Biochemist: The target is 3-oxoacyl-[acyl-carrier protein] reductase from Actinomycetes.

Target sequence: MSDRVAVVTGAGRGLGAAIATTLHTAGHRVALLDLDGDSASAAAAALDPTGATAVGVRADVADPVELRTALRDAADQLGSPDVLVNNAGRTVPRSVWDIELDEWDDVLATNLRSVLVATRELAPAMRERGFGRVVNMASLAGQQGGLIAGAHYAASKAGIIVLTKVFAKDLAASGVTVNAVAPAAVRTPVMDDMDPAELARSTAGIPVGRLGRPEEVAELVGFLCREDAGYITGATVDINGGISMR

Starting minibinder: MSDEEPTASDLQYFIMDLMLEGDLDFLYDLHDEAEKAGAPYTMPGGLAFIRENMPGYYEVFRDHIAELKK

Modelled complex:
């Protein structure tokens, strides 16, 4: 079992917290970065109340200085990261005709530029050590677009897919892989109050017949981070219960 | 076309369609922000929160539901 250090952004809740848990269970020391520092600290304490193997760090990934500072702080506390999961994301549902340019810039800064900044900060040391795993959270919206998911969100997720390929090609000879995961139809807490009969009808159109669990996405991310996964790079892996096939 | 206000059931369909498009980030934000404003999340509470606090999003939701009812 490798004693590697992992960073997960957007890790204070939801999919990011599930990813951090999966990596920690696999034996990684994990830095959980989140805009909400209290959420990051609580999620880290749930994994290890001593702080020896899990720490929370506040970071607004849309601010490059804050992001780089948080990544260095994580490295100071746990050691130089070998694993980076870029999960932080922001969305604003908006008609493509109504997107304000400031909102466009903010969404892209959070979702896409942060991947560039974090990868540029951590990948040089991974290259030097001859091992690294970068996993970028894209979305089905980045592959297909969407009517309601907001064009700026979809554009940012498509940009992540392309940026993944660029870094993958550049880093491949150094034993560093860079991949994306494109989820859809994954259970979130708002569904806990849905009418079970209506939920069952709504999920009948999903080929596997149910919503995915955050843990199922997290296990895929964990697999991509394994030493044995070194031949997978530049890929975008769909995880959507069969809603979309390529 | 009816001008009837969207219901909590309509919000459930909209949430499912967002999930099918792959936008999970908004769904976490809706849950957490609505809970900060009140009691634990419910569909009627989420609907009220969107209407009061997210008028641009409410328009997207309402238009989507109107289109589905055609």

All structures and binding effects discussed here are computed, not measured.

What do the binder mutations Gln12→Asp and Asp29→Tyr do?

Structural biologist: They are predicted to impair binding, so the starting design remains the incumbent. Gln12, in binder helix 1, rests against target Met194 and hydrogen-bonds to the Asp195 backbone. Asp29, in helix 2, forms a salt bridge with target Arg13. The mutant cannot be placed reliably, so its contacts are unknown.

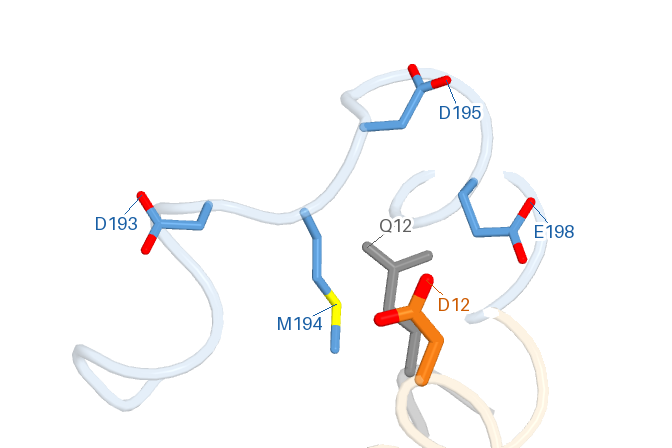
Gln12→Asp near target Met194, Asp195 and Glu198, with the old side chain gray, the new one orange and target residues blue. In every panel, a dashed line is a polar contact in that particular model; the discussion ignores those that don't recur across predictions.

Biochemist: How about Met19→Phe with Leu20→Ile?

Structural biologist: The calculation strongly disfavors them, and both are dropped. In helix 1, Met19 lies against target Ala185, Met191 and Leu211, and Leu20 against target Ile206. No dependable bound arrangement emerges. A rigid ring may not fit at 19, though isoleucine could share the blame.

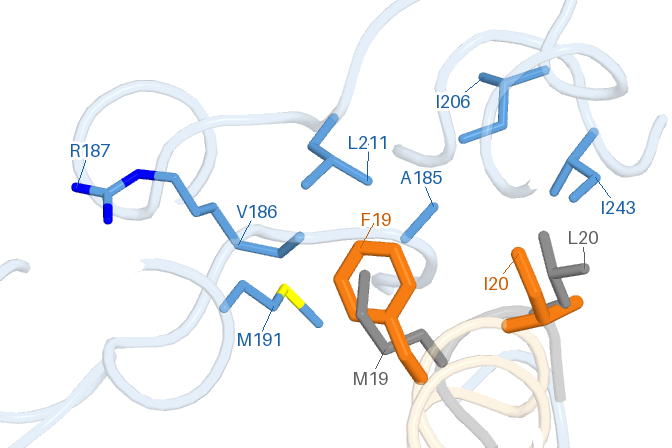
Met19→Phe and Leu20→Ile among target Ala185, Met191, Ile206 and Leu211.

Biochemist: And Leu20→Lys with Asp29→Trp?

Structural biologist: This step is predicted to be harmless but no better, so the incumbent stays. Lys20 keeps the contact with target Ile206, reaches target Ile243 and hydrogen-bonds to the target's Ser202 backbone; its long hydrocarbon stem plausibly substitutes for leucine. Trp29 trades the salt bridge for contact with target Pro93, suggesting that the bridge is dispensable.

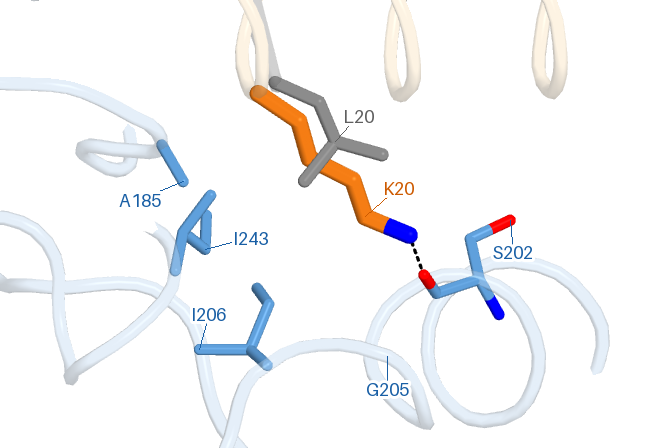
Leu20→Lys beside target Ser202, Ile206 and Ile243.

Biochemist: What happens with Glu21→Val and Pro44→Val?

Structural biologist: That design is much less likely to bind, by the model, and is set aside. Glu21, ending helix 1, hydrogen-bonds to the target backbone at Leu147, Ile148 and Ala149, while its own backbone pairs with target Ala141. Pro44, in helix 3, only grazes target Asp193. Without a trustworthy mutant complex the cause is uncertain, but branched valine might distort the backbone at 21.

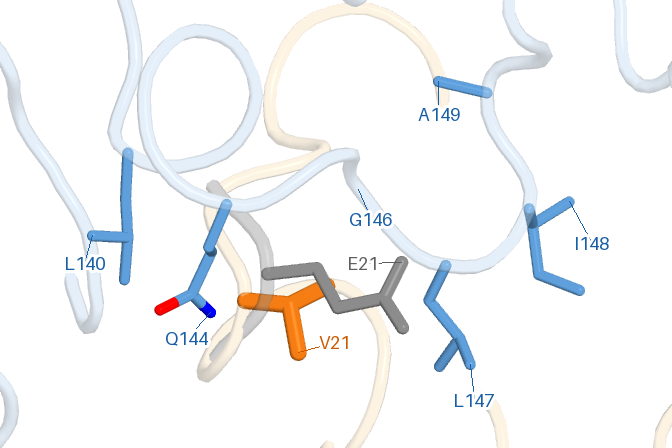
Glu21→Val beside the target loop from Gly146 to Ala149.

Biochemist: What about Met19→Ala with Gly46→Tyr?

Structural biologist: They are predicted to improve binding greatly, and both enter the incumbent. Ala19 gives up methionine's packing but retains the backbone hydrogen bond to target Ala185. Binder Met16 now reaches target Leu211, and binder Leu24 reaches target Pro183, so a small residue may let the binder settle more snugly. In helix 3, Tyr46 meets target Val190, where glycine has no lasting contact. Either mutation could supply the gain.

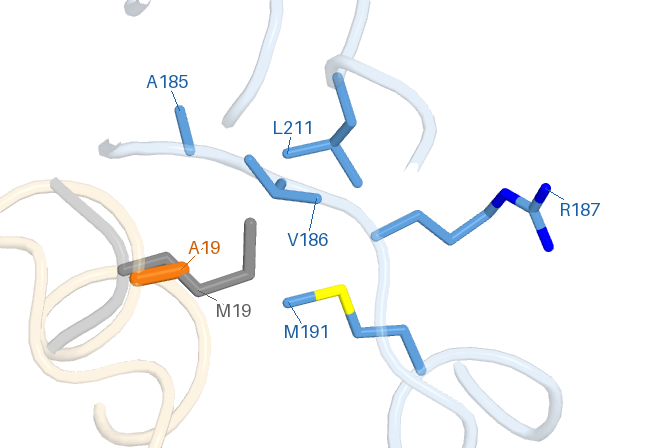
Met19→Ala near target Ala185, Met191 and Leu211.

Biochemist: How do Tyr13→Phe and Met43→Gly fare?

Structural biologist: They are predicted to be harmful, and neither is kept. Removing the hydroxyl from Tyr13 in helix 1 costs its hydrogen bond to target Glu198, although binder Ser9 picks up that partner. In helix 3, Gly43 loses the backbone hydrogen bond to target Asp193, perhaps because glycine loosens the helix.

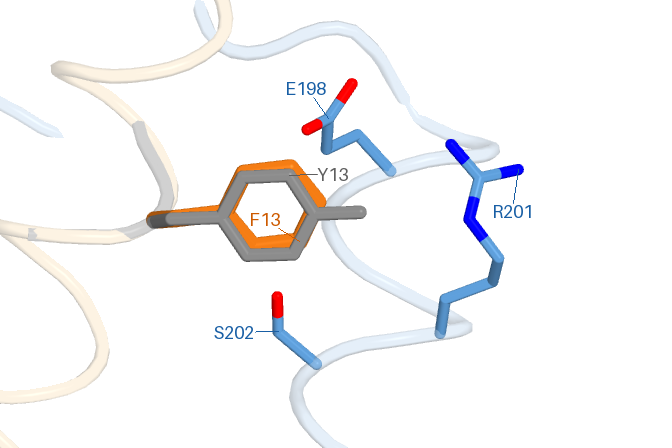
Tyr13→Phe near target Glu198 and Ser202.

Biochemist: And Leu18→Trp with Asp29→Trp?

Structural biologist: The calculation disfavors this step, leaving the incumbent in place. Leu18, in helix 1, touches target Ile148, and tryptophan extends that to target Pro93 and Ala149. However, Trp29 finds no stable partner, and binder Tyr28 loses contact with target Arg13. Since Trp29 appears tolerated earlier, bulk at 18 is a suspect, though the background differs.

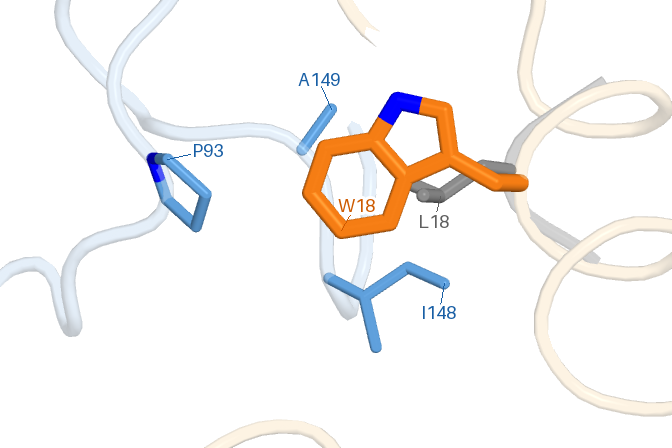
Leu18→Trp beside target Pro93, Ile148 and Ala149.

Biochemist: What follows from Asp23→Val and Leu24→Thr?

Structural biologist: Predicted binding is about unchanged, so neither is adopted. In the loop after helix 1, Val23 contacts target Thr91, Ala149 and Tyr153, just as aspartate does. Thr24, opening helix 2, keeps target Val186 but loses Pro183. Neither the charge at 23 nor leucine's full bulk at 24 seems necessary.

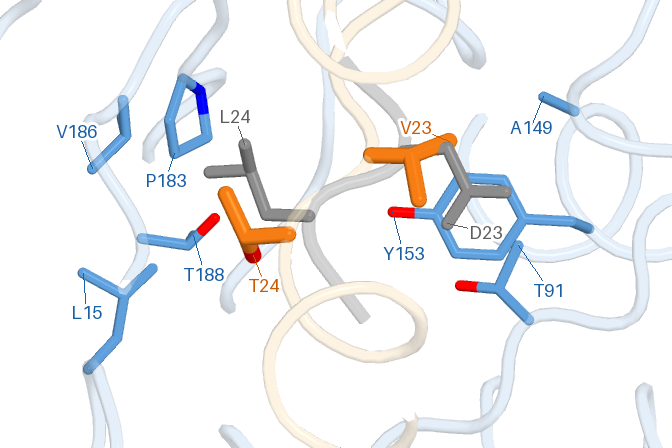
Asp23→Val and Leu24→Thr among target Thr91, Tyr153, Pro183 and Val186.

Biochemist: What about Leu18→Ala with Gly22→Gln?

Structural biologist: The pair is predicted to impair binding severely and is discarded. Ala18 only brushes target Ile148. Gln22, in the binder's loop, keeps its backbone hydrogen bond to target Ser139 and adds contact with target Leu140, but neighboring binder Glu21 loses its backbone pairing with target Ala141. A side chain at 22 may displace this closely fitted turn.

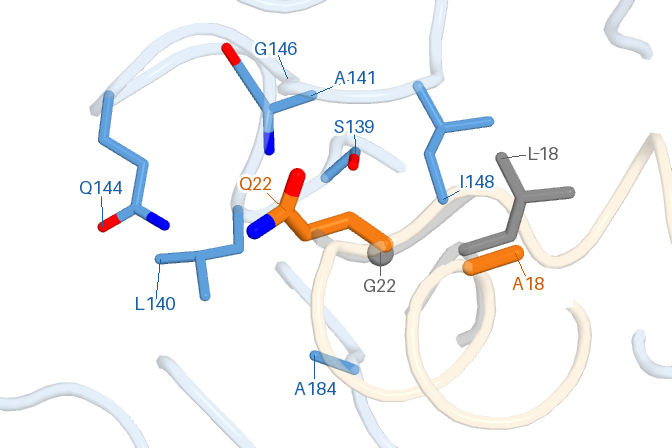
Gly22→Gln and Leu18→Ala near target Ser139, Leu140, Ala141 and Ile148.

Biochemist: And Met43→Asn with Val60→Glu?

Structural biologist: By the model, this variant is less likely to bind, so the incumbent holds. Asn43 preserves the backbone bond to target Asp193. Glu60, in helix 4, still meets target Pro93 and Arg94 and bonds to the Ser95 backbone, but leaves target Ile148 and sits near target Asp98. Charge repulsion and lost hydrophobic contact may outweigh the new bond.

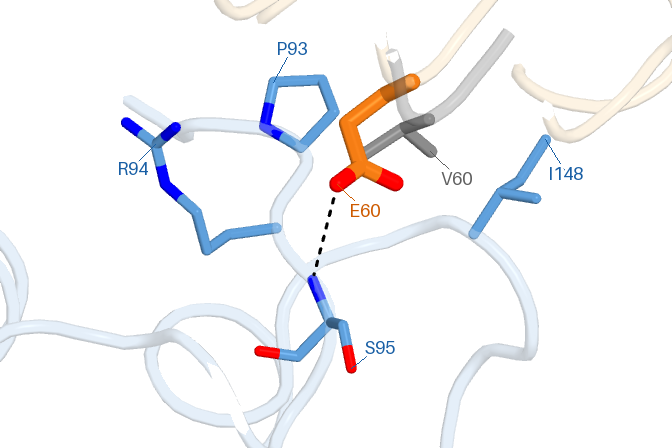
Val60→Glu near target Pro93, Arg94, Ser95 and Ile148.

Biochemist: What do Asp23→Leu and Leu24→Asp do?

Structural biologist: They come out about neutral in the calculation and are not retained. Leu23 stays against target Ala149 and Tyr153, and Asp24 against target Val186, while their contacts with target Thr91 and Pro183 lapse. Both positions again seem to accept polar or nonpolar residues.

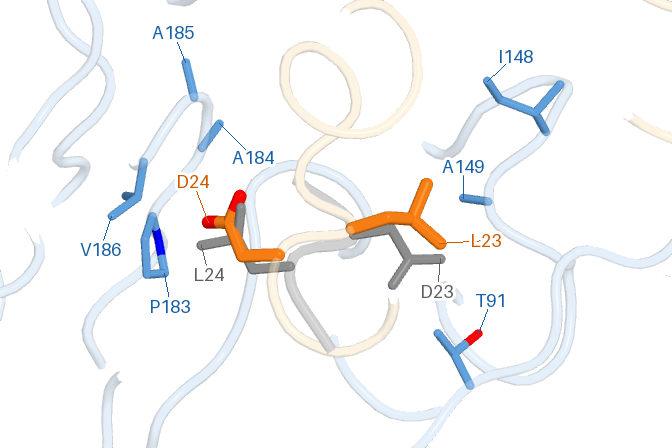
Leu24→Asp and Asp23→Leu among target Thr91, Ala149, Pro183 and Val186.

Biochemist: How about Asp17→Tyr with Ala19→Met?

Structural biologist: This step is predicted to be very harmful, and both are rejected. Tyr17, in helix 1, leans on target Ile148, which aspartate scarcely reaches. Met19 regains its old packing, yet binder Met16 loses target Leu211, and binder Glu21 loses its bond to the target's Ile148 backbone. With binder Tyr46 still present, this supports a preference for a small residue at 19, although Tyr17 may also interfere.

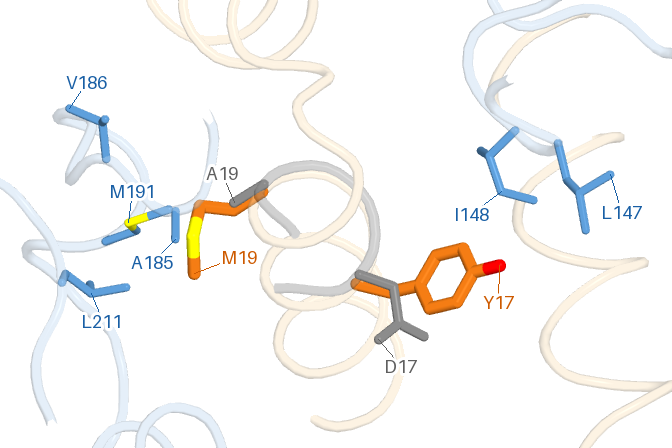
Ala19→Met and Asp17→Tyr near target Ile148, Ala185, Met191 and Leu211.

Biochemist: And Asp25→His with Leu30→Met?

Structural biologist: These helix 2 mutations are disfavored by the calculation and left behind. His25 keeps a hydrogen bond to target Tyr153 and adds bonds to the target backbone at Asn87 and Gly89. Met30, like leucine, touches target Val190. Some packing against target Tyr153 and Arg13 disappears, but the contacts do not clearly explain the result.

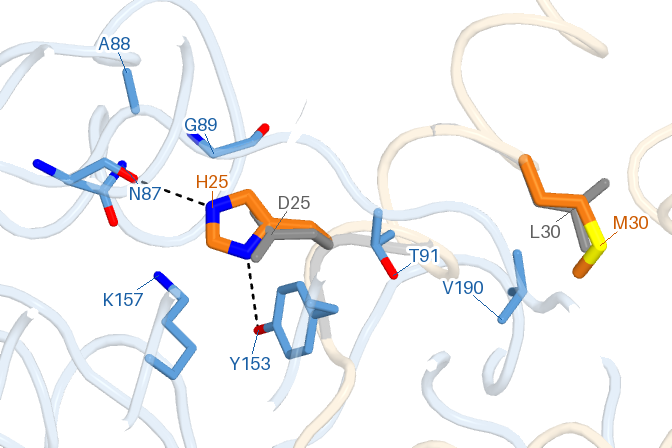
Asp25→His and Leu30→Met near target Asn87, Gly89, Tyr153 and Val190.

Biochemist: What happens with Tyr41→Leu and Tyr57→Gln?

Structural biologist: Together they are predicted to be helpful, giving a new incumbent. Binder loop position 41 only skims target Asp193 either way. In helix 4, Gln57 keeps tyrosine's contact with target Pro93, hydrogen-bonds to that residue's backbone and reaches target Val92. An amide suits exposed backbone, but Leu41 could also contribute through the binder's own fold.

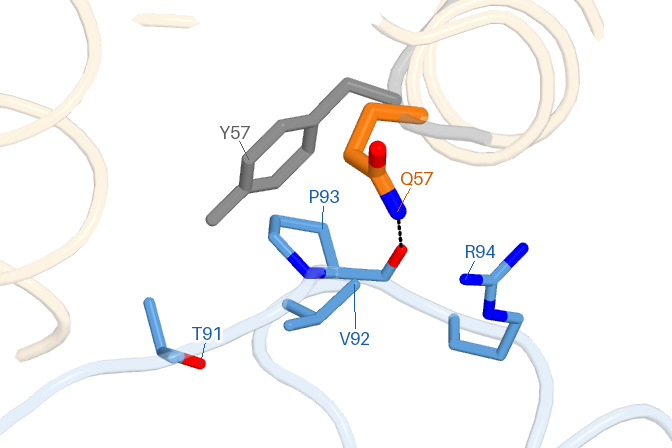
Tyr57→Gln beside target Val92 and Pro93.

Biochemist: How do Gln12→Tyr and Leu27→Ile compare?

Structural biologist: They are predicted to impair binding, so the incumbent stands. Tyr12 retains glutamine's contacts and adds hydrogen bonds to the target backbone at Glu198 and Leu199. Ile27, in helix 2, keeps target Thr188 and Val190. Meanwhile, binder Tyr13 loses packing with target Glu198, and binder Leu30 with target Val190, so local gains may come at the expense of nearby fit.

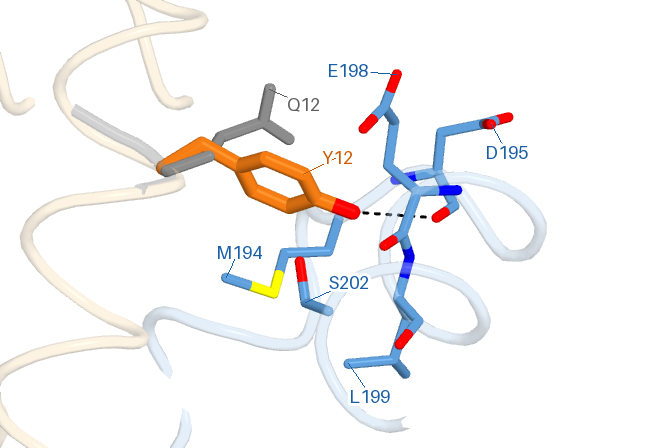
Gln12→Tyr near target Met194, Asp195, Glu198 and Leu199.

Biochemist: And Glu21→Ala with Asn53→Glu?

Structural biologist: The variant is about as likely to bind, by the model, and is not carried forward. Ala21 sheds glutamate's side-chain contacts with the target's Gly146 to Ala149 loop but keeps the backbone pairing with target Ala141. Position 53, in helix 3, has no persistent contact either way. The backbone at 21 may therefore matter more than the carboxylate.

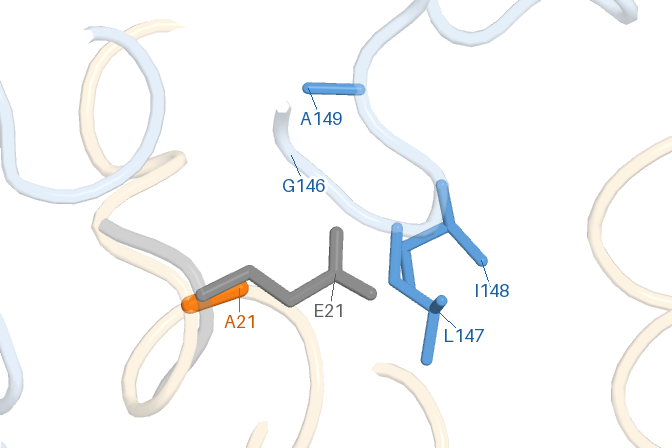
Glu21→Ala beside target Gly146, Leu147, Ile148 and Ala149.

Biochemist: What about Leu18→Ala with Gln57→Val?

Structural biologist: They are predicted to be harmless, without displacing the incumbent. Ala18 keeps target Ile148 but loses Ala149. Val57 still rests on target Pro93, without the hydrogen bond or the contact with target Val92. That bond thus seems optional, and tolerance of Ala18 here points to Gly22→Gln as the likelier culprit in their shared step.

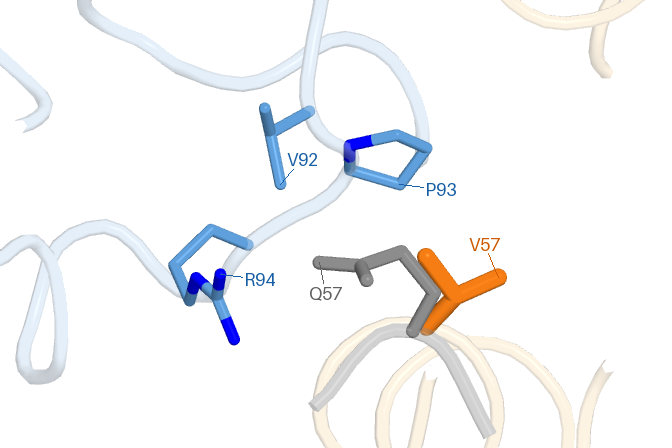
Gln57→Val beside target Val92, Pro93 and Arg94.

Biochemist: And Tyr28→Asp with Gln57→Val?

Structural biologist: The calculation favors this pair, and both join the incumbent. In helix 2, Tyr28 lies against target Gly14, Thr188 and Pro189. Asp28 instead contacts target Arg13 and hydrogen-bonds to it through its own backbone. Extra negative charge beside binder Asp29 and Asp32 plausibly suits that arginine. Val57 keeps target Pro93, which binder Phe14 and Leu18 now also touch. The previous step suggests Asp28 drives the gain, though it is never tested alone.

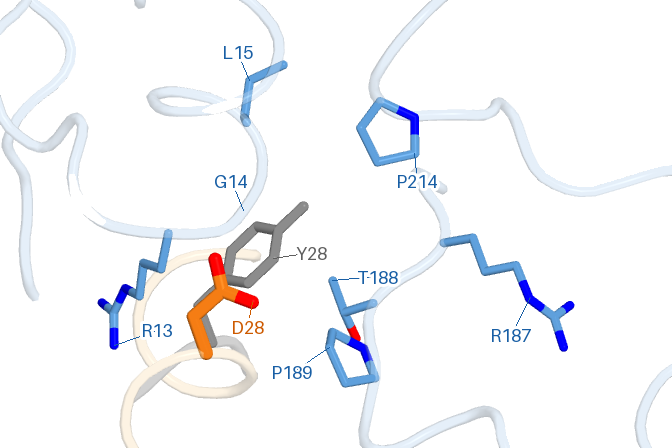
Tyr28→Asp near target Arg13, Gly14, Thr188 and Pro189.

Biochemist: Which design is best overall?

Structural biologist: This incumbent, which is predicted to bind far better than the start. It carries Met19→Ala, Tyr28→Asp, Tyr41→Leu, Gly46→Tyr and Tyr57→Val.

Final sequence: MSDEEPTASDLQYFIMDLALEGDLDFLDDLHDEAEKAGAPLTMPGYLAFIRENMPGVYEVFRDHIAELKK

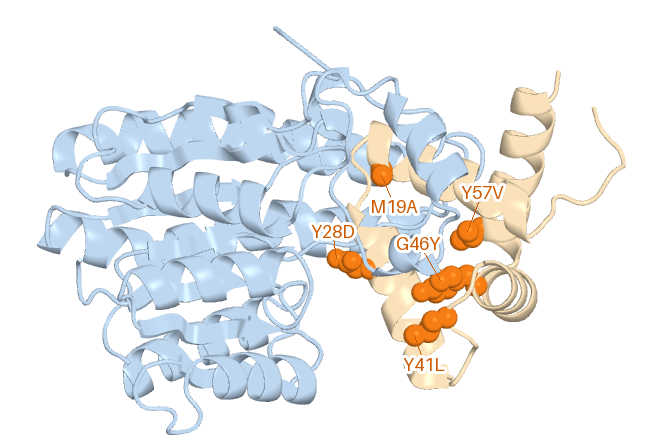
The whole final complex, with the target pale blue, the binder pale orange and side chains that differ from the start as orange spheres.

Biochemist: So what does this target want from a binder?

Structural biologist: The predictions favor a close backbone fit around the end of helix 1, with small Ala19 bonded to target Ala185, glutamate or alanine at 21 to target Ala141, and Gly22 to target Ser139. Around that, they favor largely hydrophobic packing: binder Ile15, Leu27, Leu30 and Tyr46 on target Val190; binder Met16 on target Met194 and Leu199; and binder Phe14, Leu18 and Val60 across target Pro93 and Ile148. Favored polar contacts join binder Gln12 and Tyr13 to target Asp195 and Glu198, binder Asp25 to target Tyr153, and the aspartates at 28, 29 and 32 to target Arg13. Binder positions 23, 24 and 57 look permissive.

Because the mutations come in pairs, individual warnings are inferences, but the predictions argue against bulk at 18 or 19, valine at 21, a side chain at 22 and negative charge at 60. Extra contacts alone do not assure better predicted binding.